# Designing a minibinder against a Streptomyces HNH endonuclease family protein

Target sequence: MTQDGQCRATVGSWRSAYDGAVLDAASKVDIDHVVPLKEAWRSGASQWTTADRRAFANDLAHSQLIAVSAHSNRAKSDRDPSDWQPDLASYRCTYARAWISVKHAYALTTDEEERAALTGMLATCA

Starting binder: SEKFRKLGKSPMSGEDVELLKEWYEAEMKDLLKELKSSKDEEYRKMLIALLQKFNDDFRKFLKDV

All structures and binding outcomes here are computed from models of the complex, not measured.

## Trial 1: Leu7Tyr, Leu19Phe, Asp30Glu and Met46Ala

Against the reference, the best design so far and initially the starting binder, these binder mutations likely lose on binding. In the reference, Leu7 packs against target Thr109, Leu19 against target Trp41, and Asp30 forms a salt bridge with target Arg54. Met46 only grazes the target. The variant cannot be placed reliably, so no single cause emerges.

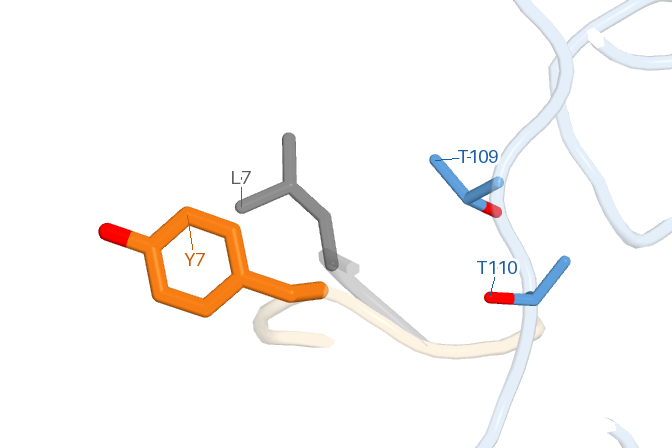
Leu7Tyr is shown near target Thr109 and Thr110, with the old side chain gray, the new one orange and target residues blue. Only one of the repeated predictions is pictured each time, with dashes for its possible hydrogen bonds; the description keeps to bonds found in a majority of the models.

## Trial 2: Met46Phe, Leu50Ile, Lys53Leu and Asp56Tyr

Carrying these mutations, the binder is predicted to interact far more weakly than the reference. All lie in helix 2, where Lys53 pairs with target Asp32 and hydrogen-bonds to target Asn73. Two new aromatic rings may suit this largely polar surface poorly, but the variant's position is too uncertain to tell.

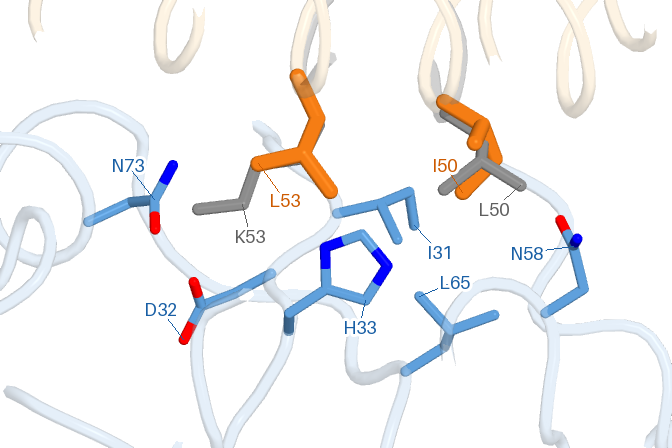
Lys53Leu and Leu50Ile are shown with target Ile31, Asp32, His33 and Asn73.

## Trial 3: Lys9Met

With Lys9Met, the modelled complex seems much more loosely bound. Lys9, in the binder's N-terminal loop, forms salt bridges with target Glu39, Asp80, Asp111 and Glu114. Methionine has similar reach but no charge, and the variant finds no dependable binding position. This acidic cluster probably needs a positive partner.

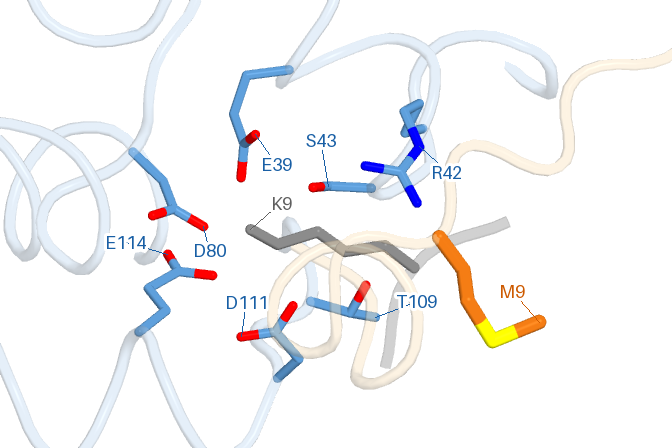
Lys9Met is overlaid on the reference pose near target Glu39, Asp80, Asp111 and Glu114.

## Trial 4: Glu27Val

Against the reference, Glu27Val likely wins on binding by a wide margin. In helix 1, Glu27 lies against target Arg54 and Ala57 and hydrogen-bonds to target Asn58. Valine instead packs against target Leu37 and Ala57. Nearby, binder Leu20 reaches target Leu37, while binder Trp23 gains contact with target Ala40 and a hydrogen bond to the target's Arg53 backbone.

A compact nonpolar side chain plausibly lets the helix settle onto this hydrophobic patch, outweighing the polar contacts lost here and at binder Lys53. This variant becomes the reference.

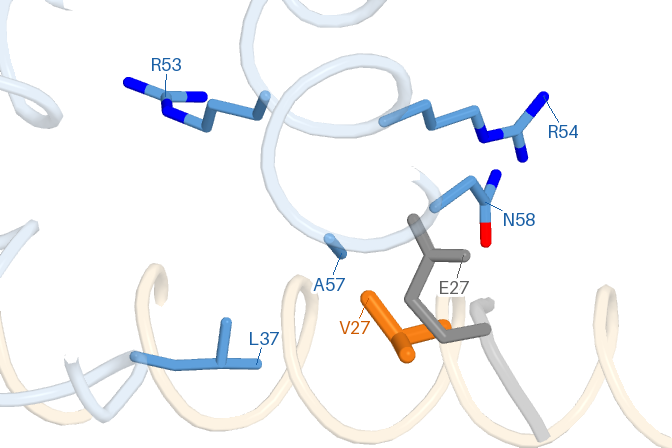
Glu27Val is shown with target Leu37, Arg54, Ala57 and Asn58.

## Trial 5: Ala26Leu, Lys45Ile, Ala49Gln and Leu50Arg

Carrying these mutations, the binder is expected to interact more strongly than the reference. Leu26 packs against target Arg54, which alanine only brushes. Ile45 meets target Ala9, whereas lysine makes no lasting contact.

In helix 2, Gln49 keeps alanine's contact with target Ile31, extends along the strand to Val29 and Asp30, and hydrogen-bonds to the target's Ala26 backbone. The two main chains also bond at target Ile31. Arg50 trades leucine's packing on target His33 and Leu65 for contact with Ile31 and hydrogen bonds to Asn58 and the Ala57 backbone. Long polar side chains can both pack and hydrogen-bond, which may help here, although no mutation can be credited alone. All four are carried into the new reference.

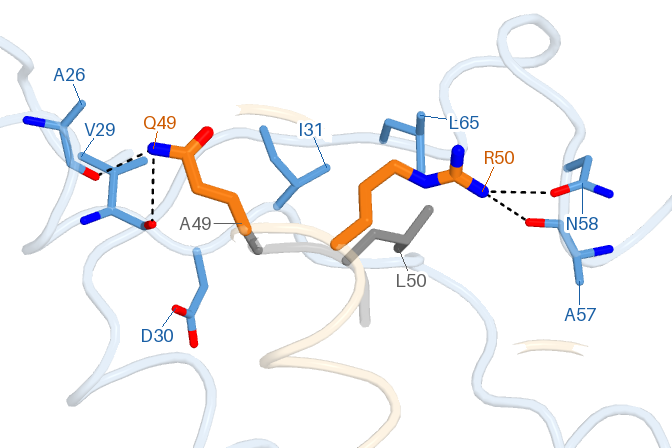
Leu50Arg and Ala49Gln are shown with target Ala26, Ile31, Ala57 and Asn58.

## Trial 6: Leu7Asn

With Leu7Asn, the modelled complex seems about as tightly bound. Asparagine gives up leucine's packing on target Thr109 and only skims the adjoining residues, suggesting that this loop side chain contributes little. The reference keeps Leu7.

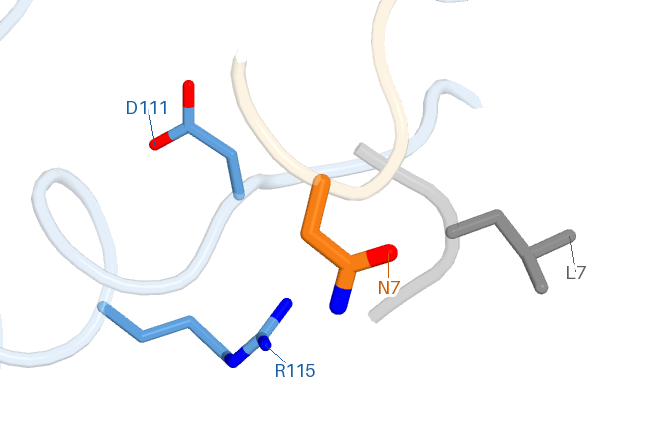
Leu7Asn is shown near target Asp111 and Arg115, with the old binder overlaid on the new pose.

## Trial 7: Leu19Arg, Trp23Tyr, Ile45Ser and Arg50Ser

Against the reference, this set likely loses heavily on binding. Trp23 nestles among target Leu37, Ala40, Trp41, Ala45, Arg53 and Phe56, a site that the smaller tyrosine may fill poorly. The serines also remove the reach of Ile45 and Arg50. With no trustworthy model of the complex, these effects cannot be separated.

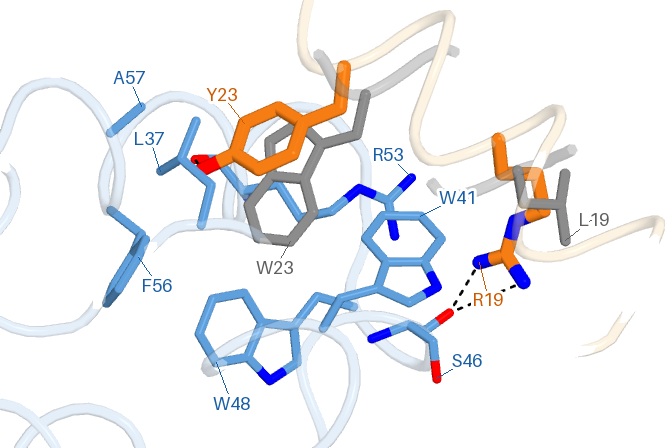
Trp23Tyr and Leu19Arg are shown with target Leu37, Trp41, Arg53 and Phe56.

## Trial 8: Leu19Asp, Tyr24Gln, Leu26Ser and Asp30Lys

Carrying these helix 1 mutations, the binder is predicted to interact far more weakly. Lys30 puts a positive charge where aspartate pairs with target Arg54, and the other mutations replace side chains packing on target Trp41, Leu37 and Arg54. Repulsion and poorer packing are both plausible, but the binder's placement is unresolved.

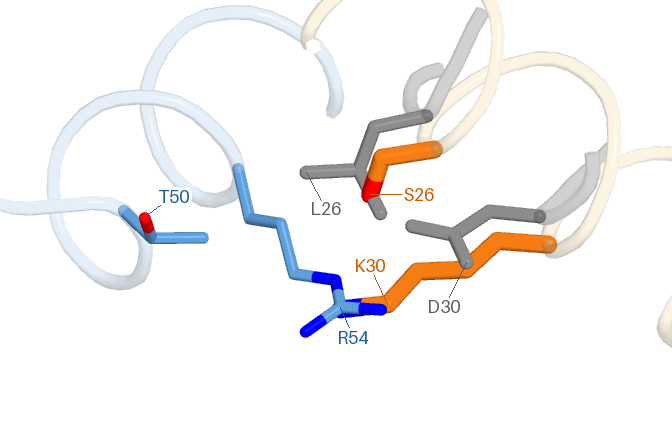
Leu26Ser and Asp30Lys are overlaid on the reference pose near target Thr50 and Arg54.

## Trial 9: Lys53Gly

With Lys53Gly, the modelled complex seems about as tightly bound. Glycine forfeits the salt bridge to target Asp32 and a hydrogen bond to the target's Ser77 backbone, but removes a positive charge near target Lys76. That relief, with new contacts elsewhere on helix 2, may offset the losses. The reference is unchanged.

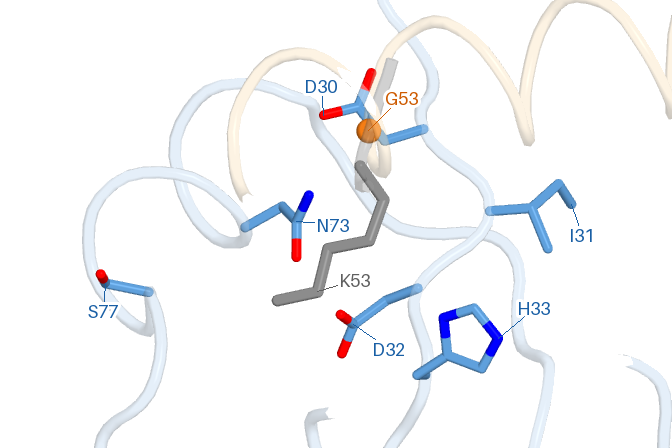
Lys53Gly is shown with target Asp30, Asp32, Asn73 and Ser77.

## Trial 10: Arg5Met, Lys9Tyr, Leu20Phe and Phe61Val

Against the reference, these mutations likely lose on binding by a large margin, and no convincing complex forms in the model. Arg5 lies along target residues 107 to 110, Leu20 packs against target Leu37, Lys38 and Trp41, and Phe61 is peripheral. Removing the Lys9 charge could be explanation enough, given trial 3.

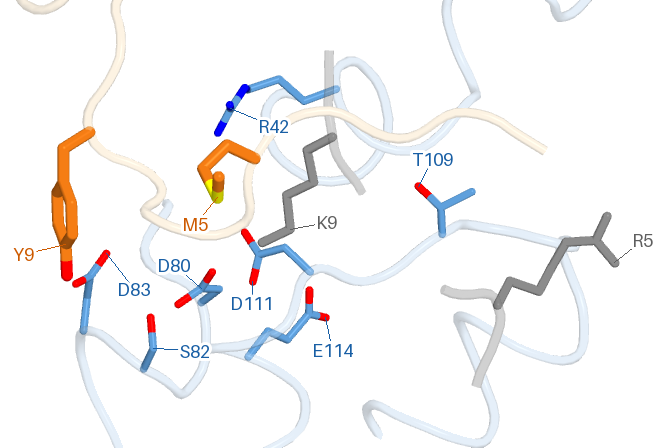
Lys9Tyr and Arg5Met are overlaid on the reference pose near target Asp80, Thr109, Asp111 and Glu114.

## Trial 11: Leu19Glu

Carrying Leu19Glu, the binder is expected to roughly match the reference. Glutamate still packs against target Trp41, perhaps through its methylene groups, so a fully nonpolar side chain appears unnecessary. Binder Phe4 loses contact with target Ile100 and Leu118 without evident cost. Leu19 is retained.

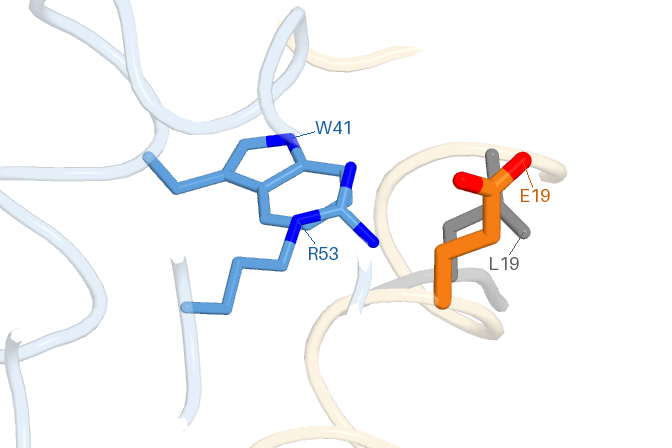
Leu19Glu is shown with target Trp41 and Arg53.

## Trial 12: Asp56Glu

With Asp56Glu, the modelled complex seems just as tightly bound. Asp56 pairs with target Arg74 but also sits near the negative target Asp30. Glutamate does neither, so the lost attraction and lost repulsion may cancel. The reference keeps Asp56.

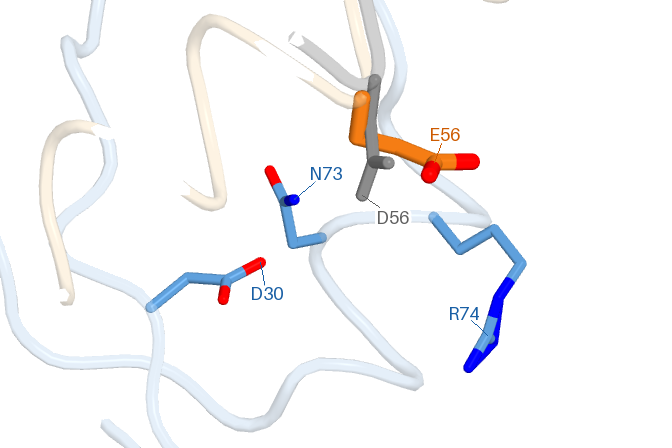
Asp56Glu is shown with target Asp30, Asn73 and Arg74.

## Trial 13: Asp64Ser

Against the reference, Asp64Ser likely ties on binding. Neither side chain makes persistent contact with the target from the end of helix 2. Binder Lys60 swaps its salt bridge with target Asp78 for a hydrogen bond to the target's Arg74 backbone. The mutation is not kept.

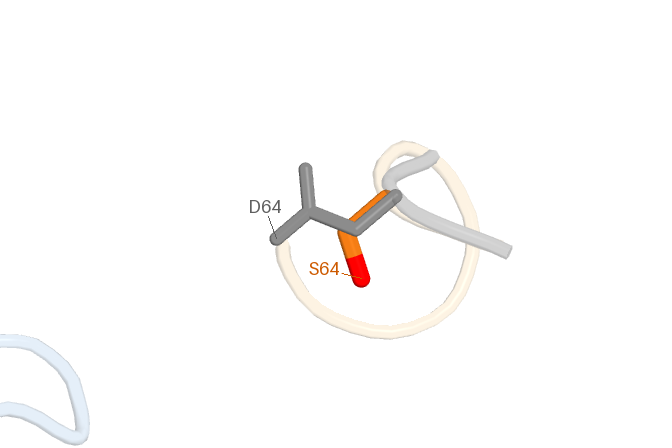
Asp64Ser is shown with no target residue close enough to draw.

## Trial 14: Phe4Met, Leu19Phe, Ile45Arg and Asp57Ser

Carrying these mutations, the binder is predicted to interact far more weakly. Phe4 rests against target Ile100, Arg115 and Leu118, where flexible methionine may fit less well. Leu19 and Ile45 also pack against the target, while Asp57 hardly reaches it. The variant has no credible docked position, leaving the cause open.

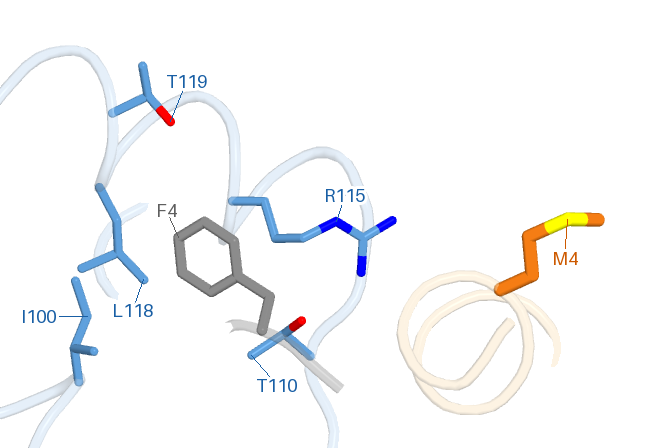
Phe4Met is overlaid on the reference pose near target Ile100, Arg115 and Leu118.

## Trial 15: Asp16Asn

With Asp16Asn, the modelled complex seems much more loosely bound. In helix 1, asparagine preserves aspartate's packing against target Trp41 but loses the hydrogen bond. A neutral amide is a weaker acceptor for the indole NH than a carboxylate, which may explain the loss. Binder Phe4 also leaves target Ile100, Arg115 and Leu118, so the effect may extend beyond one bond.

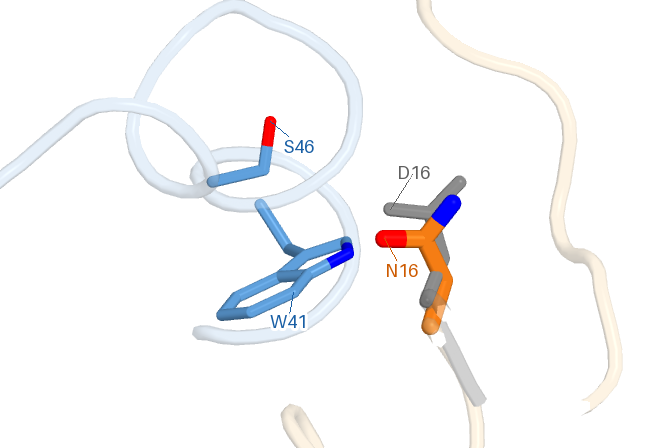
Asp16Asn is shown with target Trp41 and Ser46.

## Trial 16: Leu20Trp, Gln49Val, Arg50Thr and Lys60Leu

Against the reference, this set likely loses badly on binding. Valine and threonine are too short to reproduce the side-chain hydrogen bonds of Gln49 and Arg50, and Leu60 cannot pair with target Asp78. Trp20 may also crowd target Leu37 and Trp41. These remain inferences, since the variant cannot be positioned with confidence.

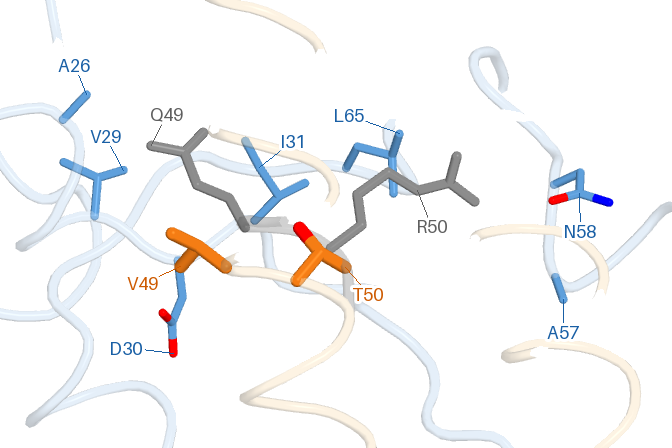
Gln49Val and Arg50Thr are overlaid on the reference pose near target Ala26, Ile31, Ala57 and Asn58.

## Trial 17: Glu41Ser

Carrying Glu41Ser, the binder is expected to bind about as well as the reference. Glu41, in helix 2, only brushes target Met1, and serine makes no steady contact, so little seems at stake. The reference stands.

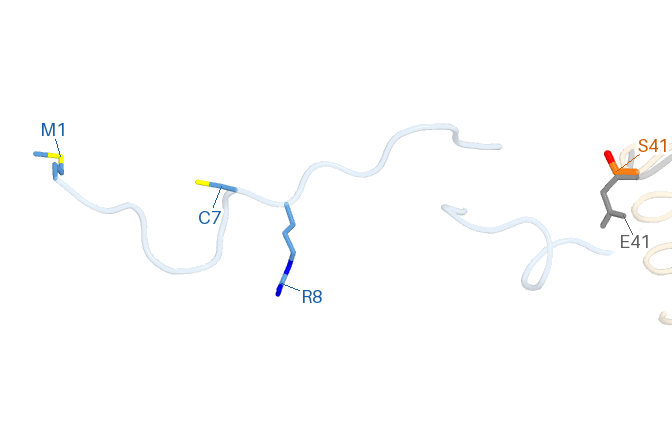
Glu41Ser is shown with target Met1, Cys7 and Arg8.

## Trial 18: Phe4Leu, Leu19Ile, Tyr24Met and Gln52Val

With these mutations, the modelled complex seems far more loosely bound. Leu4 meets target Thr110 instead of Ile100, Arg115 and Leu118. Ile19 still packs on target Trp41, but Met24 scarcely reaches target Leu37, and Val52 loses the hydrogen bond to target Asp30. Binder Asp16 also loses its bond to Trp41, as in trial 15. Several losses may combine, and the reference is retained.

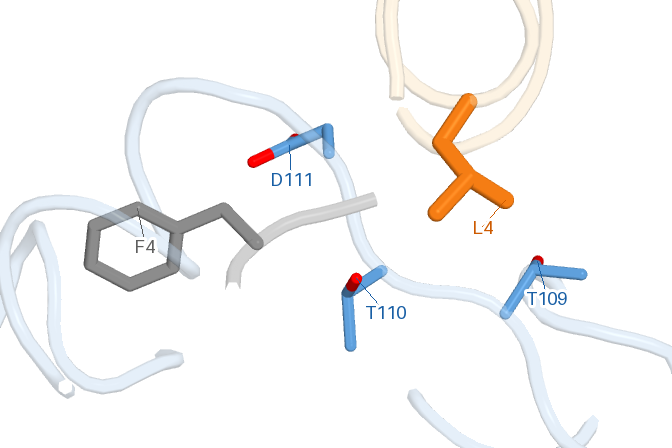
Phe4Leu is shown near target Thr109, Thr110 and Asp111, with the old binder overlaid on the new pose.

## The final design

The best design comes from trial 5 and carries Ala26Leu, Glu27Val, Lys45Ile, Ala49Gln and Leu50Arg. It is predicted to bind far better than the starting binder, with a confidently modelled interface.

Final binder: SEKFRKLGKSPMSGEDVELLKEWYELVMKDLLKELKSSKDEEYRIMLIQRLQKFNDDFRKFLKDV

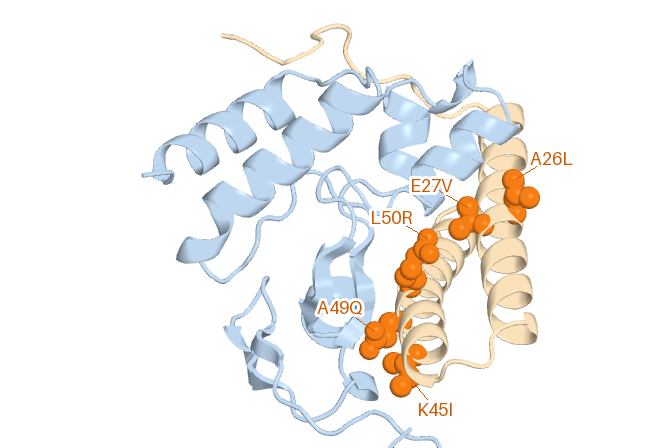
The final complex is shown with the target pale blue, the binder pale orange and the mutated side chains as orange spheres.

## What this target wants from a binder

The predictions favor a positive side chain at binder position 9 for the target's acidic cluster, aspartate at 16 for target Trp41, and a compact nonpolar residue at 27 for target Leu37 and Ala57. Single mutations support each of these choices.

Combined mutations suggest, less firmly, keeping aromatic Phe4 and Trp23, nonpolar residues at 20, 26 and 45, an acid at 30 facing target Arg54, and long hydrogen-bonding side chains at 49 and 50. Binder positions 7, 19, 41, 53, 56 and 64 each tolerate the one substitution tested alone there.

Above all, the predictions argue against neutralizing Lys9 or Asp16, or returning to glutamate at 27. Shrinking Phe4 or Trp23 and shortening Gln49 or Arg50 also look risky.